Nanobody substitutions against a Streptomyces pyridoxamine 5'-phosphate oxidase family protein

The target was a pyridoxamine 5'-phosphate oxidase family protein from Streptomyces, possibly one domain of it: MYQNGAFRALDRQESLRLLAKAPVGRVVYTRQALPAVLPVNFSLDTDTSVLLCTSPDSDLVRAIDGGVVAFEADEFHAATRSGWSVVVTGRAAVVTDQAEHERLSRDGPTSWMPLPGAVFVRIESEIVTGRELDGARGYP

The starting nanobody, numbered sequentially along the chain, was: QVQLQESGGGLVQPGGSLRLSCAASGDISNYDDLGWYRQSPGKQRELVATIIRKNFKLHVYSVKGRFTISRENAKNAWYLQMNSLKPEDTGVYYCHAEKNRYISSWGQGTQVTVSS

The two are predicted to dock like this:
Amino acid sequence: MYQNGAFRALDRQESLRLLAKAPVGRVVYTRQALPAVLPVNFSLDTDTSVLLCTSPDSDLVRAIDGGVVAFEADEFHAATRSGWSVVVTGRAAVVTDQAEHERLSRDGPTSWMPLPGAVFVRIESEIVTGRELDGARGYP
Amino acid sequence: QVQLQESGGGLVQPGGSLRLSCAASGDISNYDDLGWYRQSPGKQRELVATIIRKNFKLHVYSVKGRFTISRENAKNAWYLQMNSLKPEDTGVYYCHAEKNRYISSWGQGTQVTVSS
């Protein structure tokens, strides 16, 4: 999938491959009819859903009621004007199943800072869009 | 950057199984993308499956449920178990290792032929 110019659209597989390499991303969600953005650690589950770990007190947890959110991660290199971005759009929910919570506590994302009573949020990868900025893939 | 060598290819009937192995010349624990690609005659090389960072496994749709990628860091190796093989799976299979998107290695390829 190619375009002439700076940006190339990525298919789902390449988008997910790149997304899986990023250590952090941003959740974009609706809070009281306004857009909100929350940077978070994340990982991909085996079903390619986005998993994040957050405080039970976060605005995200309070705002989620099964609504649709976006999740974005990227990597850009200013010197080569190159990089990529991936957006996942899908329904989001707090993980409430105890068996799932225990599995994610062992194998899921962890915060870079301790979070007592942490909760997991799952974002379904219903729509995945990726873009790559066409610079040299290697440095200088 | 490591050197890679594939093994385990061959001729198999439809419905059969093969297990491909990729052996690396050195430590692969710092590589964040360990994968398998294939190339059918007249086509471009395409991703088949990959393991990213700790343990995220991605299989392309056409092989999901039939192929399984796995790794053994102690042996500097990773594998592709291929079950329920179809003629469409015929091609040269390459292993690939990538570190930080800029350092990568390819194996020489192993032929897989699925035909009666």

All structures and binding effects described here were computed, and none was measured.

The first mutant, D33→E/Y102→F, ranked better than the starting design and became the baseline. In CDR1, E33 kept the aspartate's salt bridges to target R17 and K21 and its packing against K21. In CDR3, Y102 had packed against and hydrogen-bonded to target H77, whereas F102 made no lasting contact. The pose shifted: binder R101 now touched H77, binder L58 reached target Q13, and binder E98 lost its salt bridge to R17. The longer acid may have bridged the two basic residues more comfortably, but this mutant could not separate the two substitutions.

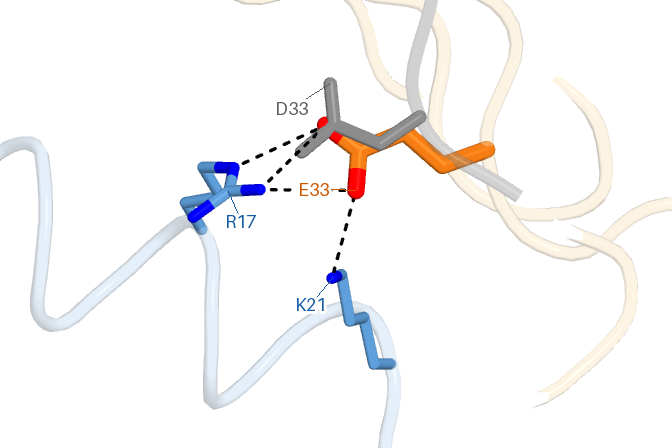
D33→E is shown with target R17 and K21, with the old side chain gray, the new one orange and target residues blue. Throughout, dashed lines are the polar contacts of just the one model drawn; the text goes by what most predictions agree on, which may be fewer bonds.

K54→R/F56→Y, both in CDR2, was expected to be a weaker binder than the baseline. K54 had only grazed target R106, D107 and G108, while F56 had rested against A20, L44, T46 and D47. The mutant could not be placed reliably. A hydroxyl may have been awkward in that partly nonpolar patch, although the arginine could also have been responsible.

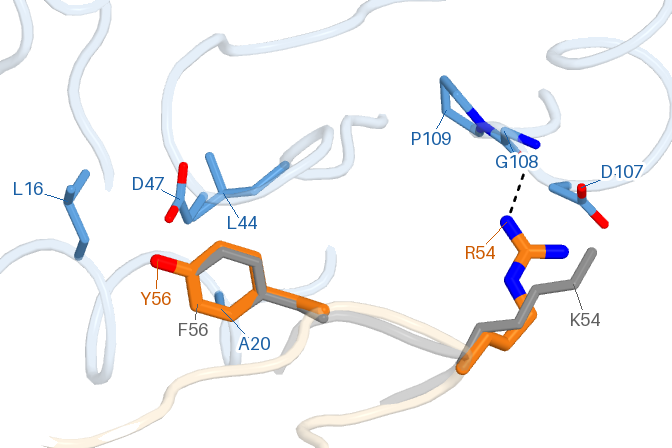
F56→Y and K54→R are shown with target L16, A20, L44, D47 and D107 to P109.

R101→I in CDR3 gave a predicted loss. The arginine had lain against target H77, on a strand that also carries E75, and no dependable pose emerged with isoleucine. A short, branched hydrocarbon probably suited this polar surface less well than a long, positively charged side chain.

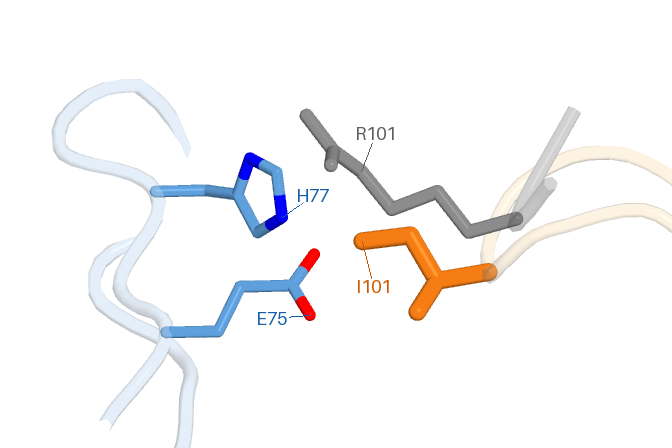
R101→I is shown with target E75 and H77.

I52→N/F56→T ranked far worse. In CDR2, I52 had packed against R17, A20 and K21 on the target helix, and F56 had covered A20 and the neighboring loop. The mutant's placement was uncertain. Making both side chains polar, and removing the ring, plausibly stripped away much of the hydrophobic contact.

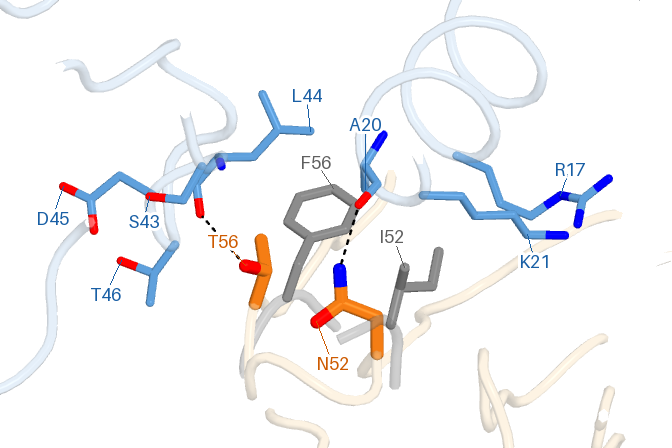
F56→T and I52→N are shown with target R17, A20, K21 and S43 to T46.

N55→S/F56→L was predicted to be very harmful. Binder N55 had only brushed target D107, so suspicion fell mainly on the loss of the F56 ring from A20, L44, T46 and D47. Leucine is hydrophobic too, but lacks a broad, flat face. With two substitutions and no reliable model of the complex, that explanation remained tentative.

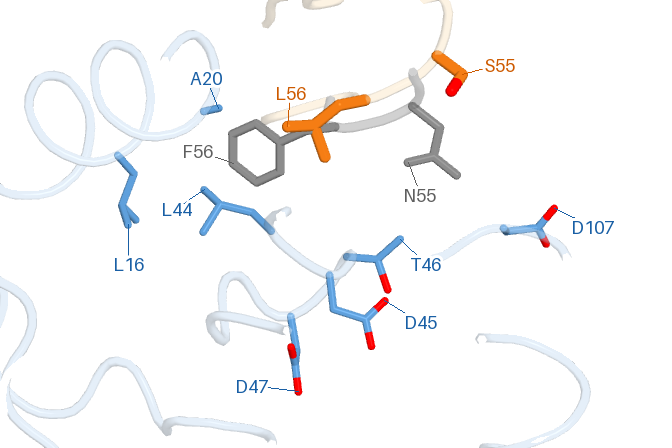
F56→L and N55→S are shown with target L16, A20, L44 to D47 and D107.

A large predicted loss followed from K54→M/R101→T. The pair removed two positive charges from the binder, one on the fringe near target D107 and one against target H77, and left the binding mode unresolved. Threonine may have been too short to replace arginine, in keeping with the isoleucine result, though a contribution from methionine could not be excluded.

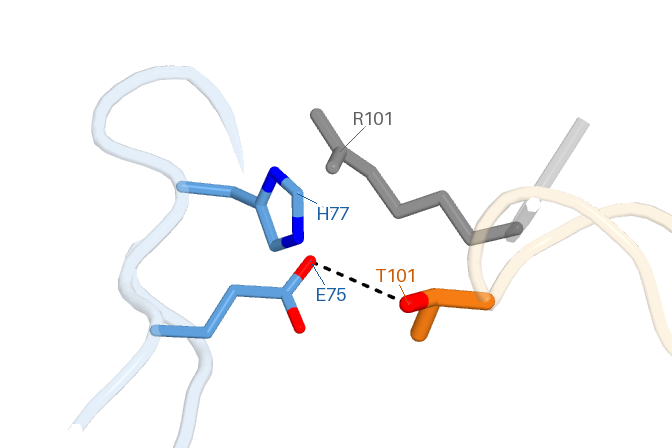
R101→T is shown with target E75 and H77.

E98→Y/R101→T, both in CDR3, was expected to be a much weaker binder. E98 had formed a salt bridge with target K21, which a neutral tyrosine cannot do, and the arginine that lay on target H77 was again gone. No trustworthy pose was obtained, and the cost could not be divided between the two positions.

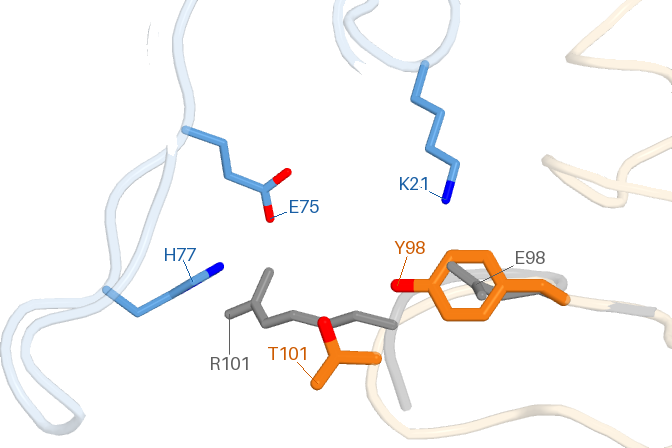
R101→T and E98→Y are shown with target K21, E75 and H77, with the mutant laid onto the baseline pose.

F56→W was predicted to be harmless, ranking about level with the baseline, and was not carried forward. Tryptophan kept the contacts with target A20 and L44, exchanged those with T46 and D47 for L16 and R17, and hydrogen-bonded to the D45 backbone. Binder Y37, in the framework, also gained a hydrogen bond to R17. The patch thus appeared to accept a larger aromatic ring without rewarding it.

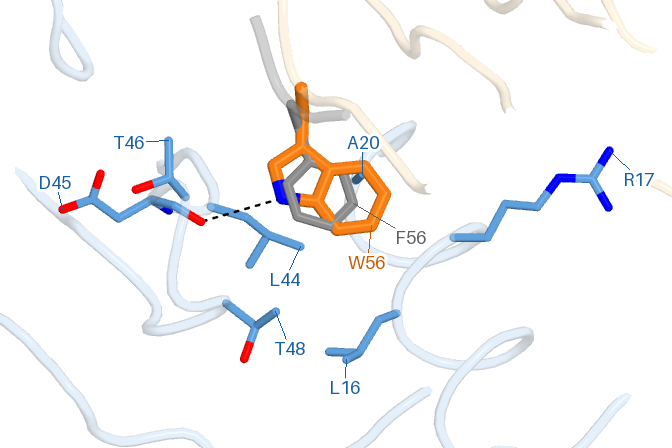
F56→W is shown with target L16, R17, A20, L44, D45, T46 and T48.

E33→D/K54→R ranked worse. E33 had been paired with both R17 and K21 of the target, whereas K54 had hardly any contact. The mutant did not settle into a convincing pose. Shortening the acid may have strained its salt bridges, but K54→R had also been part of an earlier predicted loss.

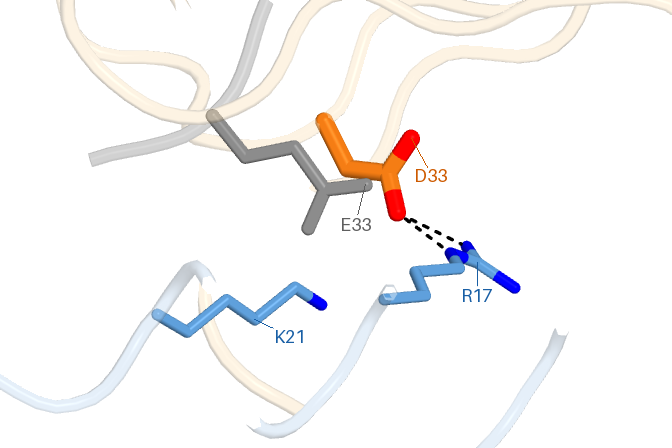
E33→D is shown with target R17 and K21.

I52→V gave a predicted gain and was adopted into the baseline. Valine still packed against target A20 and K21 but, with one carbon fewer, no longer touched R17. The contacts alone did not explain the improvement. One possibility was that the smaller side chain relieved crowding against the helix while keeping the site nonpolar.

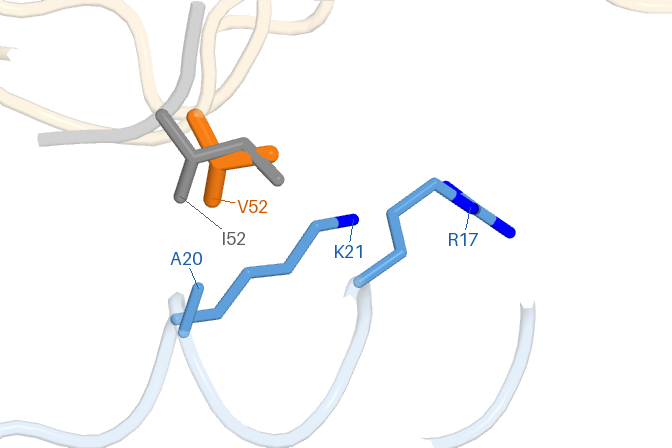
I52→V is shown with target R17, A20 and K21.

R53→E/L58→Y, both in CDR2, was predicted to be strongly harmful. R53 had packed against target K21 and hydrogen-bonded to its backbone, and L58 had touched target Q13. The mutant's position on the target was poorly defined. Glutamate cannot donate a hydrogen bond to a backbone carbonyl, and tyrosine may have been too bulky beside the helix. Either could have outweighed any attraction between the new acid and K21.

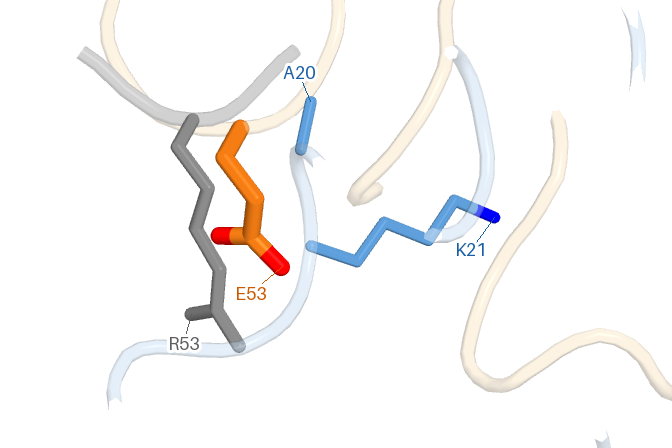
R53→E is shown with target A20 and K21.

T50→A/R53→K, also in CDR2, was expected to be a stronger binder and became the new baseline. A50 gave up the threonine's contact with target R17, and K53 kept the packing against K21 without the backbone hydrogen bond. Binder L58 gained a contact with target L16. Slimmer side chains may have let the binder sit more snugly on the helix, although neither substitution was tested alone.

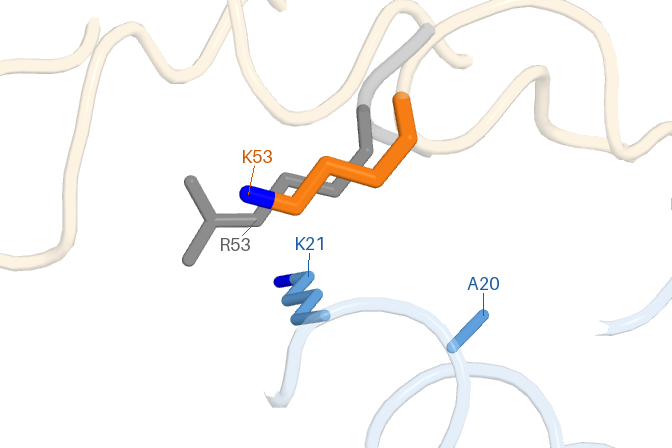
R53→K is shown with target A20 and K21.

E33→D/R101→I ranked far worse than this baseline. By now binder R101 formed a salt bridge with target E75 and a hydrogen bond with H77, besides packing against that histidine, while binder E33 both packed and paired with R17 and K21. No credible pose was found for the mutant. It had probably disturbed two separate polar anchors at once.

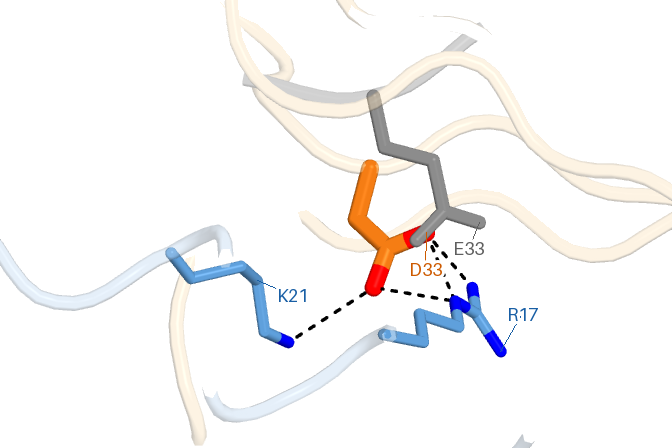
E33→D is shown with target R17 and K21.

On its own, E33→D produced a large predicted loss. Aspartate retained both salt bridges and the packing against target K21, but no longer packed against R17. The pose shifted, pulling binder F56 away from target T46 and D47 and binder L58 away from L16. The shorter acid apparently reached its partners only at the expense of packing elsewhere. This suggested that length mattered as well as charge, and that D33→E had contributed to the first mutant's predicted gain.

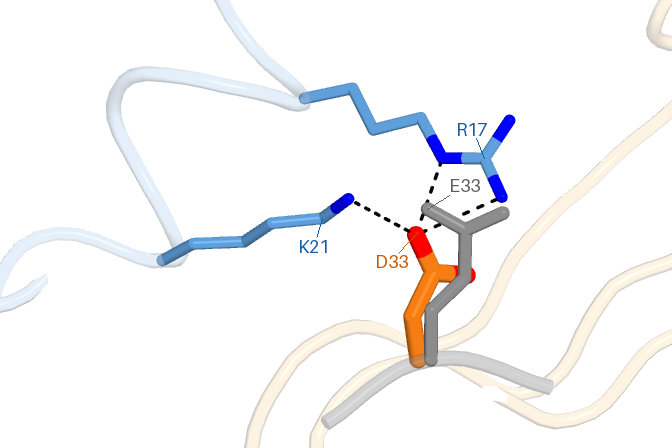
E33→D is shown with target R17 and K21.

R101→I alone was predicted to be harmful on this baseline too. Isoleucine still packed against target H77, but the salt bridge to E75 and the hydrogen bond to H77 were lost. Nonpolar contact therefore seemed insufficient at this site.

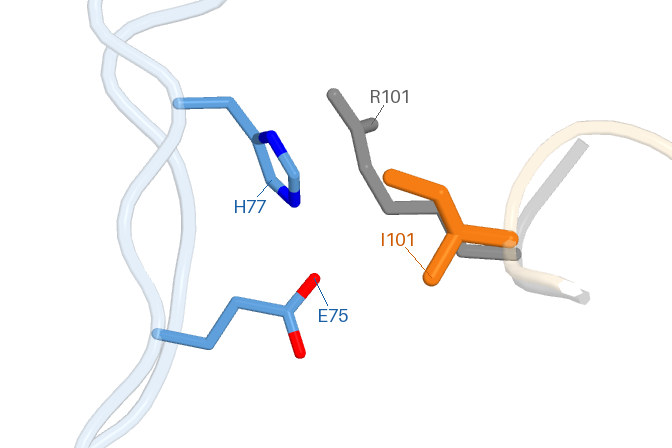
R101→I is shown with target E75 and H77.

The best design overall carried D33→E/T50→A/I52→V/R53→K/Y102→F. It ranked far better than the starting nanobody, and its interface was predicted with moderate confidence.

Its sequence was: QVQLQESGGGLVQPGGSLRLSCAASGDISNYDELGWYRQSPGKQRELVAAIVKKNFKLHVYSVKGRFTISRENAKNAWYLQMNSLKPEDTGVYYCHAEKNRFISSWGQGTQVTVSS

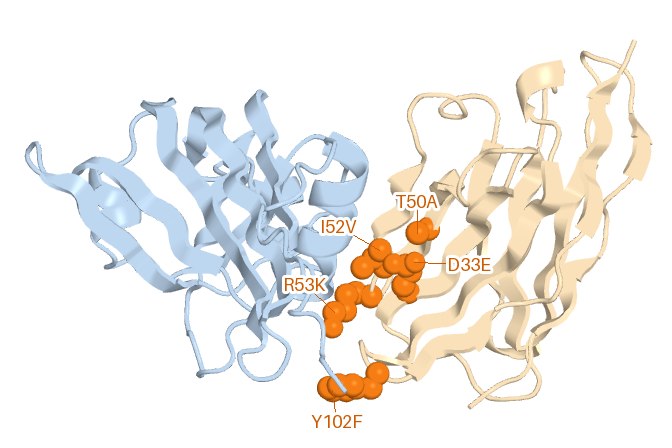
The final complex is shown with the target pale blue, the binder pale orange and side chains that differ from the start as orange spheres.

Overall, the predictions favored a binder that met the basic target residues R17 and K21 with acids: glutamate rather than aspartate at position 33, supported by E98 against K21. They favored arginine at binder position 101, where it could engage both E75 and H77. In CDR2, they favored compact valine at 52 against target A20 and K21, and phenylalanine at 56, or equally tryptophan, over the patch around L16, A20 and L44. Alanine at 50 and lysine at 53 were favored as a pair, with L58 resting on target Q13 and L16. Further modelled contacts, untested by substitution, joined binder L47 to target R17, H59 to Q13, Y61 to R12 and Q13, and K64 to D47.

The predictions argued most directly against shortening the acid at binder position 33 and putting isoleucine at 101. On the less certain evidence of double mutants, they also disfavored threonine at 101, asparagine at 52, glutamate at 53, arginine or methionine at 54, tyrosine at 58 or 98, and leucine, threonine or tyrosine at 56.